**Supplementary Note: Stepwise Edits to a 66-Residue Minibinder Against a Bacillaceae Adenylate Kinase**

The target is adenylate kinase from Bacillaceae.

Target sequence: MILILMGSPASGKGTQAELIGEKYKIPHLSSGKIFREEVKNESTLGLEIKHYLASGSLIPDNLTIQIMDHILNQMNISEGLILDGFPRTLIQATKLEQLLAGKNYFVSFVFNLVVPKEELFKRLSSRGRKDDQEEIFQNRLRLHEQQSKPLLDFYQNKGVLRTINGNQNVHDVFKEIDNIIKG

Starting binder sequence: MSEEEYREILRLFRRLVRRMKRSGGDAAGFMAALQRLVDALSQIMDDDDEDEFFDMINAAIEEFRQ

In silico complex, binder last:
Amino acid sequence: MILILMGSPASGKGTQAELIGEKYKIPHLSSGKIFREEVKNESTLGLEIKHYLASGSLIPDNLTIQIMDHILNQMNISEGLILDGFPRTLIQATKLEQLLAGKNYFVSFVFNLVVPKEELFKRLSSRGRKDDQEEIFQNRLRLHEQQSKPLLDFYQNKGVLRTINGNQNVHDVFKEIDNIIKG
Amino acid sequence: MSEEEYREILRLFRRLVRRMKRSGGDAAGFMAALQRLVDALSQIMDDDDEDEFFDMINAAIEEFRQ
């Protein structure tokens, strides 16, 4: 069972990925954690990642794919896999499909956690935030939406996209996801 | 993320912000550069670390305004 978690910044997708992984005893692969480990270990790929981060540039698709391909080839995913933060682009999604098909696997579900923008701001603004910080977060949401739109269409056309109401407490969000897994 | 991972990211972020400040740009230029850095760092942050990320952003803006 191969699952993908999608959602905006502050949507809680990481929390749900952890809960699913704990229940079904399947590995949770976070691209953020993988990138941090590569940078920390000062691997060849980690130095490249650090270069892009330091210049304020997004990590290119080919570098992300190279890292993820390497990790997927070393993992035992026979019991399942939860992907979080990857894929982020249509190029990454197409390549992921090719990598999984080469192993006789396919994506079972893509859970898209949807939280209204106003609720996302409530989660942040309760700490006395300033207008400049809200503008930066606003722009982060816009970038996320731009990147995810063709990705959501791709998985919708595959029949694996499931939209989840992320505007619930953690337990109820998990219950909605788990009901879909169980069928 | 771990506390050690957070400290390493924070150290990198502060170094980059100081470099942007020393480059002598105006406030609009600084905010645009900060936006790009924030977008890049979002790729390596956990979704549940948004409070820490928010604190880092605020500190950078305050440091620039001094």

None of the binders described here was made or tested; structures and binding effects alike are computed predictions.

1. The first step combined two edits, Ala40 to Trp and Met45 to Tyr. Ala40, on the binder's second helix, rested against target Leu53 and Gly56, while Met45, in the loop that follows, only grazed target Arg36. The double variant was less likely to bind, by the model, so the starting design remained the running best. Trp40 kept Leu53 but exchanged Gly56 for Ile49 and Tyr52, and Tyr45 lay more fully on Arg36. Three first-helix contacts, from Met1, Ile9 and Leu16, disappeared. The bulk of Trp at a position that had held a small residue may have been the problem.

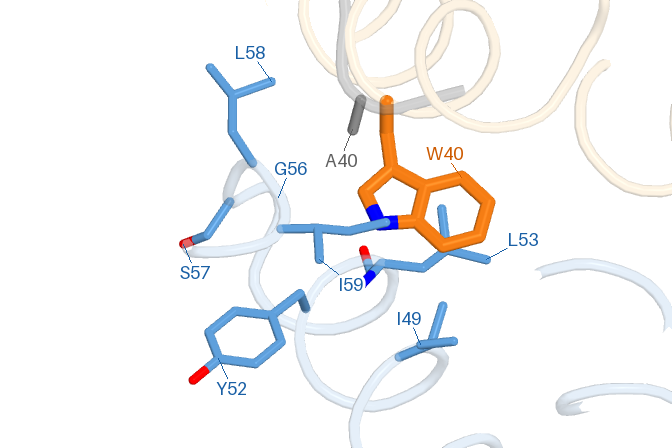
Ala40 to Trp on the binder (old side chain gray, new one orange), with target residues including Ile49, Tyr52, Leu53 and Gly56 in blue. The close-ups each come from a single predicted structure, whose polar contacts are dashed; the discussion ignores those that don't recur across predictions.

2. The next step changed Ala27 to Phe and Ser42 to Gly, both on the second helix. Ala27 had no steady contact with the target, whereas Ser42 hydrogen-bonded to target Arg140. The pair came out ahead in the prediction, and both edits were carried forward into a new running best. Phe27 now lay against target Asp132, while Gly42 made only marginal contact with Arg88 and Arg140. Binder Glu5 also gained contact with Arg36, though Asp48 lost its hydrogen bond to Thr15. The added surface of Phe27 is a plausible source of the gain, but the two edits were not separated.

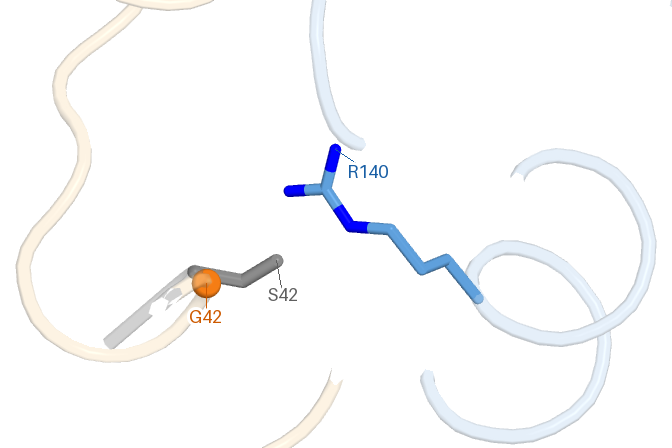
Ser42 to Gly on the binder, shown with target Arg140.

3. Three edits followed: Gln43 to Trp, Asp47 to Gln and Asp51 to Trp. Gln43, near the end of the second helix, covered target Leu58 and Ile59 and hydrogen-bonded to the backbone of Ile59. Asp47, at the start of the third helix, hydrogen-bonded to the backbone of target Gly12, Lys13 and Gly14. Asp51 skimmed Arg123 and Leu124. This variant was expected to be a much weaker binder than the running best, which stayed in place. Trp43 moved onto Arg88 and Gln147, Gln47 touched only Lys13, and Trp51 spread over Arg123, Leu124 and Arg127. The extra aromatic contact apparently did not make up for the contacts lost at positions 43 and 47.

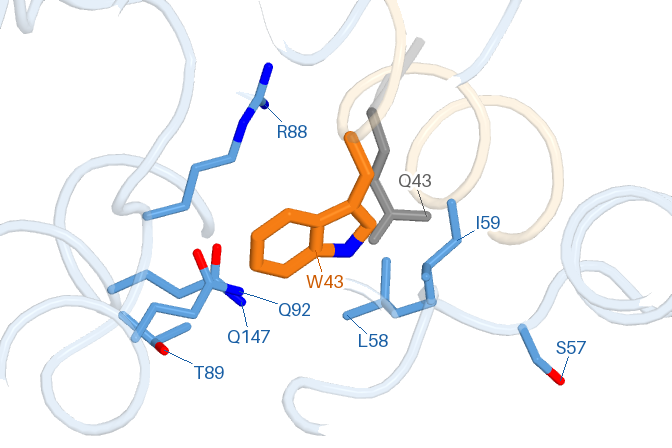
Gln43 to Trp on the binder, with target residues including Leu58, Ile59, Arg88 and Gln147.

4. Here Arg36 became Leu, Ala40 became Arg and Glu62 became Gln. Arg36 had little contact beyond a brush with target Gly56; Ala40 sat against Leu53, Gly56 and Ser57; Glu62, on the third helix, formed a salt bridge with target Lys130. The model scored the result far below the running best, and none of the edits was kept. Arg40 held on to Gly56 alone, and neither Leu36 nor Gln62 had a steady contact. Binder Asp51 gained salt bridges with Arg127 and Arg129. One likely contributor to the loss is that neutral Gln62 could not replace the charge pairing with Lys130.

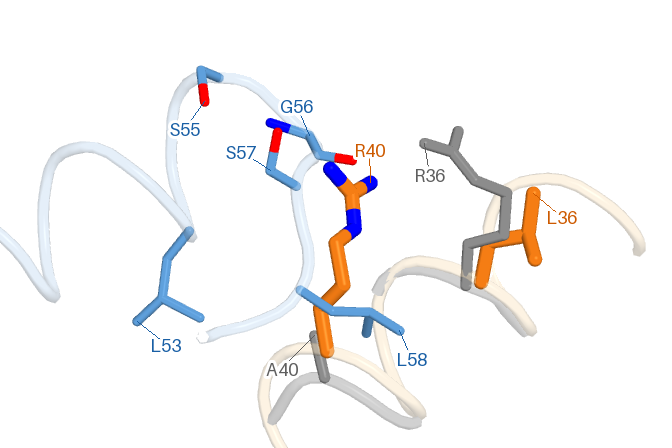
Ala40 to Arg and Arg36 to Leu on the binder, with target residues including Leu53, Gly56 and Ser57.

5. Asp39 to Gln, Met45 to Val and Phe54 to Glu were then tried together. Asp39 lay against target Leu143, Met45 barely reached Arg36, and Phe54, on the third helix, covered Leu124 and Gln133. Predicted binding was about level with the running best, which was left unchanged. Gln39 and Val45 reproduced the old contacts. Glu54 kept Leu124, hydrogen-bonded to Gln133 and formed salt bridges with Arg129 and Arg140, while binder Gln35 lost its hydrogen bond to the backbone of Ile136. The new charge pairs may have offset the loss of aromatic surface.

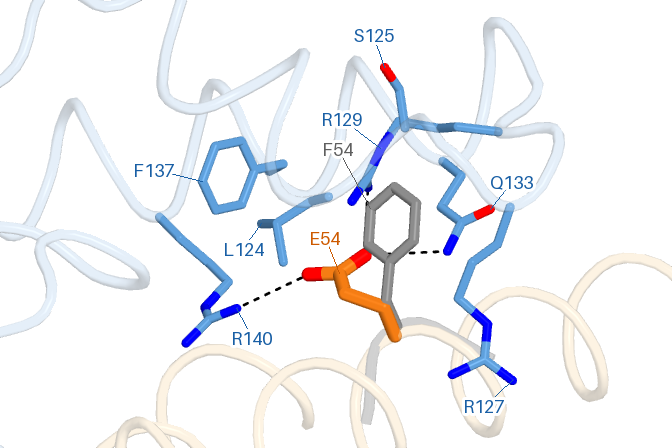
Phe54 to Glu on the binder, with target residues including Leu124, Arg129, Gln133 and Arg140.

6. This step paired Leu12 to Lys, on the first helix, with Glu50 to Ile, on the third. Leu12 rested on target Ala54; Glu50 touched Leu124 and formed a salt bridge with Arg140. The pair was expected to hurt binding badly, and the running best stood. The whole binder shifted on the target. Lys12 lost steady contact, while Ile50 settled against Ser31, Phe35 and Thr64. A likely factor is that uncharged Ile could not keep the salt bridge with Arg140, though Lys12 may have contributed too.

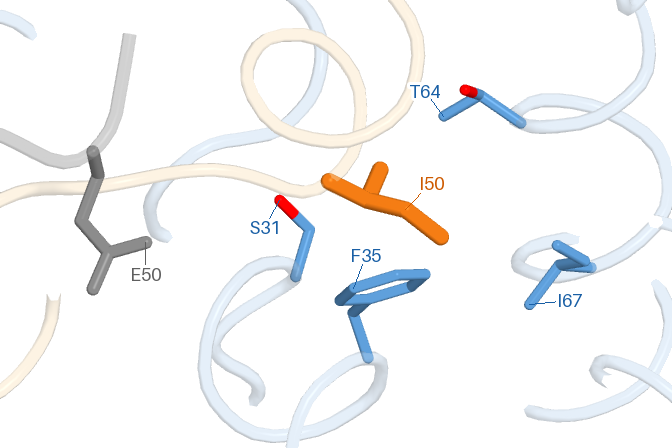
Glu50 to Ile, with the old binder laid onto the new pose and target Ser31, Phe35, Thr64 and Ile67 drawn.

7. Three hydrophobic or small residues were exchanged: Leu34 to Val, Ala40 to Val and Phe53 to Leu. Leu34 lay on target Ile136, Ala40 on Leu53, Gly56 and Ser57, and Phe53 on Arg140. By the model, the triple variant was far less likely to bind than the running best, so it was dropped. Val40 actually widened its contact to include Leu58, and Leu53 of the binder stayed on Arg140, but Val34 hardly met Ile136. The shorter side chain at position 34 may explain part of the decline; the contacts do not show how much each edit cost.

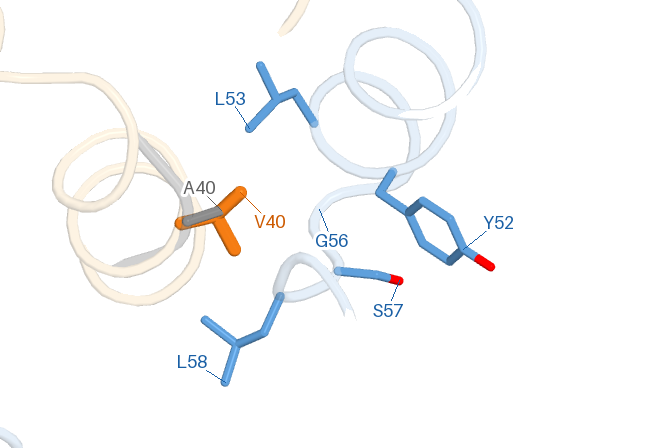
Ala40 to Val on the binder, with target Tyr52, Leu53, Gly56, Ser57 and Leu58.

8. Phe27 to Gln, Gln35 to Tyr and Phe54 to His came next. Phe27 lay against target Asp132. Gln35 covered Ile136 and Asn139 and hydrogen-bonded to both, using the backbone of Ile136. Phe54 covered Leu124 and Gln133. The outcome was a large predicted loss, and the running best carried on unaltered. Gln27 retained only a trace of contact with Asp132, Tyr35 hydrogen-bonded to Glu135 instead, and His54 kept Leu124 but not Gln133. Losing the aromatic surface at position 27 is a possible cause, not an isolated one.

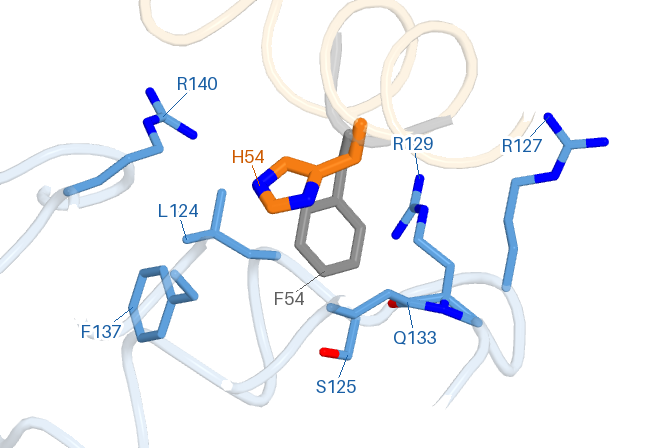
Phe54 to His on the binder, with target residues including Leu124 and Gln133.

9. Glu8 to Ala was combined with Asp47 to Thr. Glu8, on the first helix, had no steady target contact, whereas Asp47 hydrogen-bonded to the backbone of Gly12, Lys13 and Gly14. The variant scored below the running best, which was retained. Ala8 picked up contact with target Lys40, but Thr47 lost every steady contact. Ala40 also came away from Leu53 and Gly56. Thr lacks the negative charge of Asp, which probably suited this Lys-containing stretch of the target.

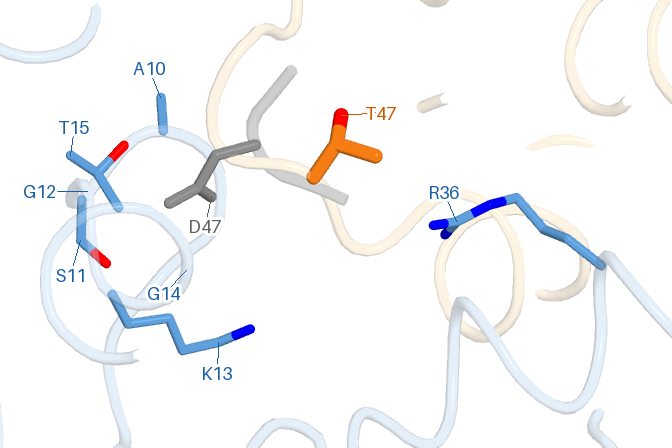
Asp47 to Thr on the binder, with target residues including Gly12, Lys13 and Gly14.

10. The edits in this step were Asp39 to Gln, Glu62 to Lys and Arg65 to His. Asp39 rested on target Leu143, and the two third-helix residues formed salt bridges, Glu62 with Lys130 and Arg65 with Asp132. Binding was expected to be much weaker, and the running best kept its place. Gln39 still met Leu143, but Lys62 and His65 had no steady contacts. Both salt bridges were gone, and Lys62 placed a positive charge where a negative one had paired with Lys130, which likely counted against the design.

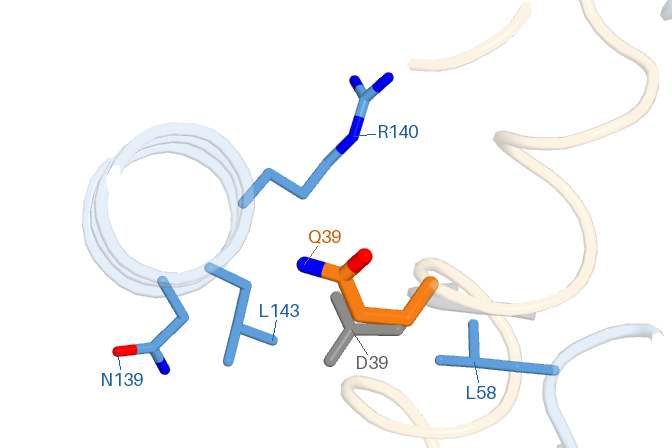
Asp39 to Gln on the binder, with target Leu58, Asn139, Arg140 and Leu143.

11. Met31 to Leu and Asp47 to Gln were made together. Met31, on the second helix, spanned target Asp132 and Ile136; Asp47 held the backbone of Gly12, Lys13 and Gly14. The prediction put this pair behind the running best, so neither edit was adopted. Leu31 kept Asp132 but lost Ile136, and Gln47 rested on Lys13 without the backbone hydrogen bonds. Binder Asn58 gained a hydrogen bond to Gln133. The neutral amide of Gln seems a poor substitute for the acid at position 47, although Leu31 could share the blame.

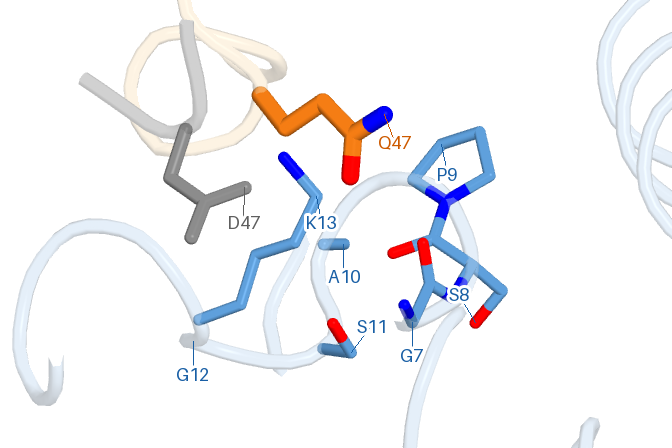
Asp47 to Gln on the binder, with target residues including Gly12 and Lys13.

12. Gln43 to Asn was tried with Asn58 to Thr. Gln43 covered target Leu58 and Ile59, with hydrogen bonds to the Ile59 backbone and, through its own backbone, to Arg88. Asn58, on the third helix, lay on Gln133. This combination was less likely to bind, by the model, than the running best, which went forward. Asn43 kept Ile59 and its hydrogen bond but lost Leu58 and Arg88, while Thr58 hydrogen-bonded to Gln133. Binder Ile44 also lost Arg36 and Leu53. Asn is shorter than Gln, which may account for the reduced reach at position 43.

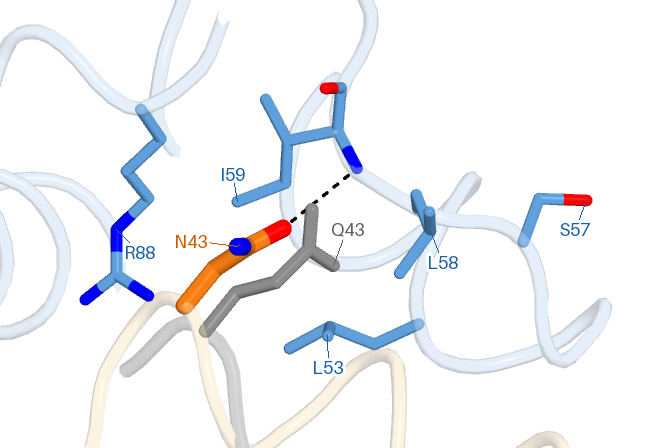
Gln43 to Asn on the binder, with target Leu53, Ser57, Leu58, Ile59 and Arg88.

13. Gln35 to Lys, Leu37 to Phe and Phe54 to Leu formed the next set. Gln35 contacted target Ile136 and Asn139, Leu37 only skirted Leu53 and Gly56, and Phe54 covered Leu124 and Gln133. No clear change in binding was predicted, and the running best was not replaced. Lys35 formed a salt bridge with Glu135 but lost Ile136; Phe37 remained peripheral; Leu54 kept Leu124 alone. The new charge pair may have balanced the contacts given up.

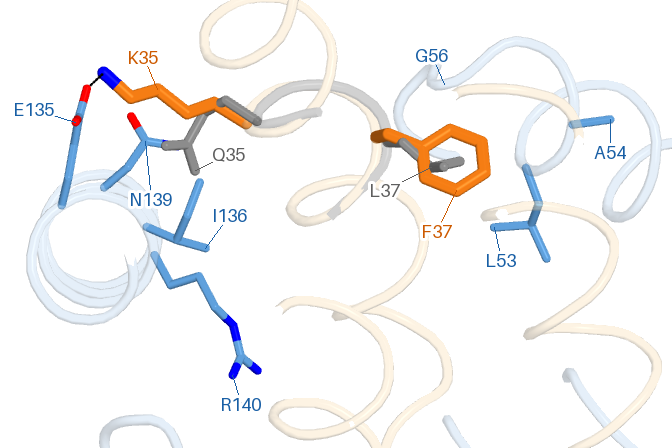
Gln35 to Lys and Leu37 to Phe on the binder, with target residues including Leu53, Gly56, Glu135 and Asn139.

14. Asp39 to Glu, Ile44 to Ser and Asp46 to Leu were introduced at once. Asp39 lay on target Leu143. Ile44, at the end of the second helix, was set among Phe35, Arg36 and Leu53, and Asp46, in the loop, formed a salt bridge with Arg36 and a hydrogen bond to Ser30. The variant fell far below the running best in the prediction and was set aside. Glu39 preserved its contact, Ser44 touched Phe35 and Ile59 but lost Leu53, and Leu46 merely brushed Arg36 and Arg88. Replacing a greasy residue with a polar one, and an acid with a neutral one, plausibly weakened this region.

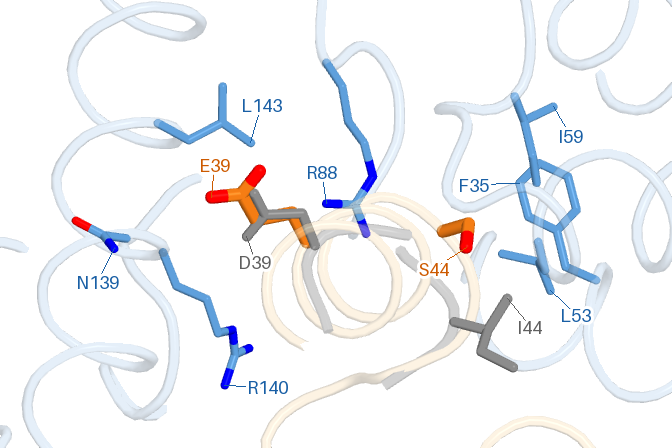
Ile44 to Ser and Asp39 to Glu on the binder, with target residues including Phe35, Leu53, Ile59 and Leu143.

15. This step changed Leu41 to Met, Met45 to Leu and Asp47 to Ser. Leu41 and Met45 had only slight contact, with target Leu53 and Arg36 respectively, while Asp47 hydrogen-bonded to the backbone of Gly12, Lys13 and Gly14. The set was expected to hurt, and the running best survived intact. Met41 sat more firmly on Leu53 and Leu45 was much as before, but Ser47 had no steady contact. Ser is smaller than Asp and uncharged, a likely reason for the loss at that position.

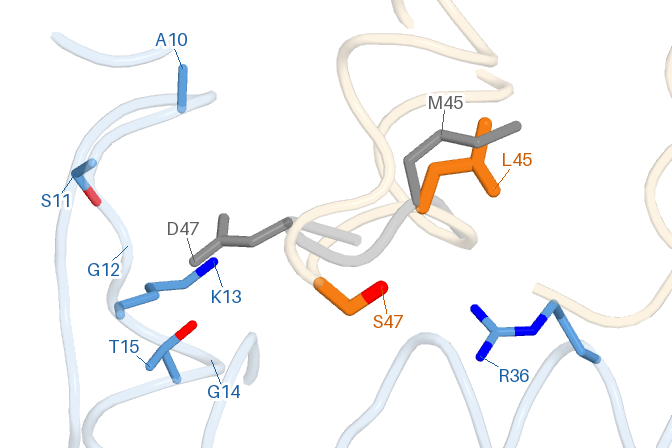
Asp47 to Ser and Met45 to Leu on the binder, with target residues including Gly12, Lys13, Gly14 and Arg36.

16. Gln35 to Ser, Arg36 to Ala and Leu37 to Gln altered three neighbors on the second helix. Gln35 contacted target Ile136 and Asn139, with hydrogen bonds to both; Arg36 and Leu37 were marginal, near Gly56 and, for Leu37, Leu53. Together they were expected to help, and all three were carried into a new running best. Ser35 kept only the hydrogen bond to Asn139, Ala36 still just reached Gly56, and Gln37 gained a hydrogen bond to the backbone of Leu53. Ala40 lost its contact with Leu53. The polar side chain at position 37 may have contributed, but no single edit can be credited.

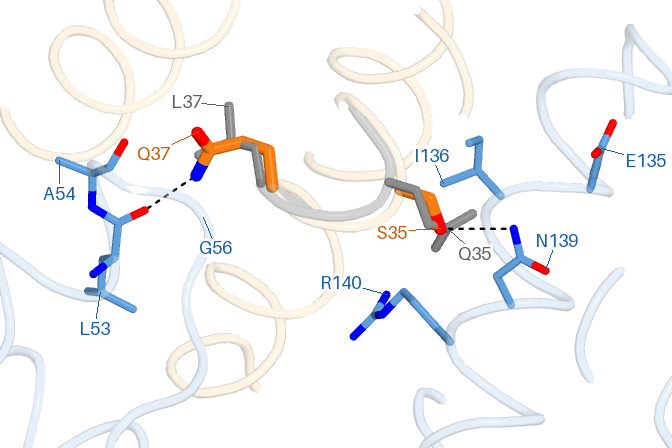
Gln35 to Ser and Leu37 to Gln on the binder, with target residues including Leu53, Glu135, Ile136 and Asn139.

The overall best design was therefore the one from step 16, carrying Phe27, Ser35, Ala36, Gln37 and Gly42. It is expected to be a far stronger binder than the starting design.

Final binder sequence: MSEEEYREILRLFRRLVRRMKRSGGDFAGFMAALSAQVDALGQIMDDDDEDEFFDMINAAIEEFRQ

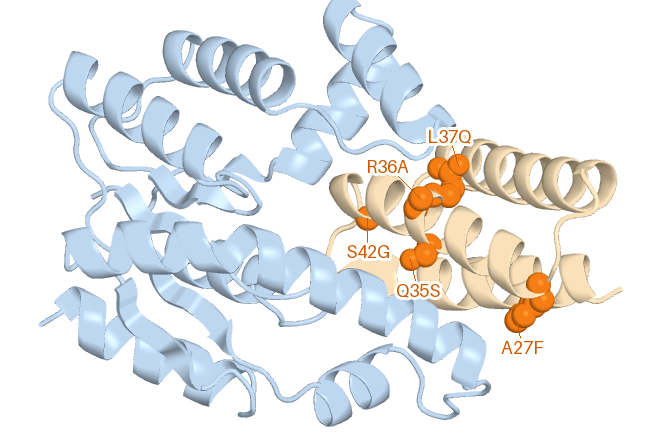
The whole final complex, with the target pale blue, the binder pale orange and the side chains that differ from the start as orange spheres.

Taken together, the predictions favor a binder that matches the target's charges at the edges and covers its hydrophobic patches with well-fitted side chains. Position 47 calls for Asp, facing the backbone of target Gly12, Lys13 and Gly14: Gln, Thr and Ser all appeared in losing variants, though always alongside other edits. Acids also look worth keeping at position 46, opposite Arg36, at position 50, opposite Arg140, and at position 62, opposite Lys130. Arg65 suits Asp132.

Among the less polar contacts, Leu34 and Met31 meet Ile136, Ile44 lies among Phe35, Arg36 and Leu53, and Phe27 adds surface beside Asp132. Position 40, close to Leu53 and Gly56, seems to prefer a small Ala; Trp, Arg and Val all featured in weaker predictions. Gln43 appears well sized for Leu58 and Ile59, with both Trp and Asn in losing sets.

Other positions look more forgiving. Position 54 accepted Glu or Leu in variants that held level, and position 35 accepted Lys in one such variant and Ser in an improved one. Position 37 can be polar, and position 36 does not need Arg. What the predictions advise against is removing charge partners, trimming side chains that reach Ile136 or Leu58, and adding bulk at position 40. Because edits were always made in groups, these are leanings rather than proven rules for single residues.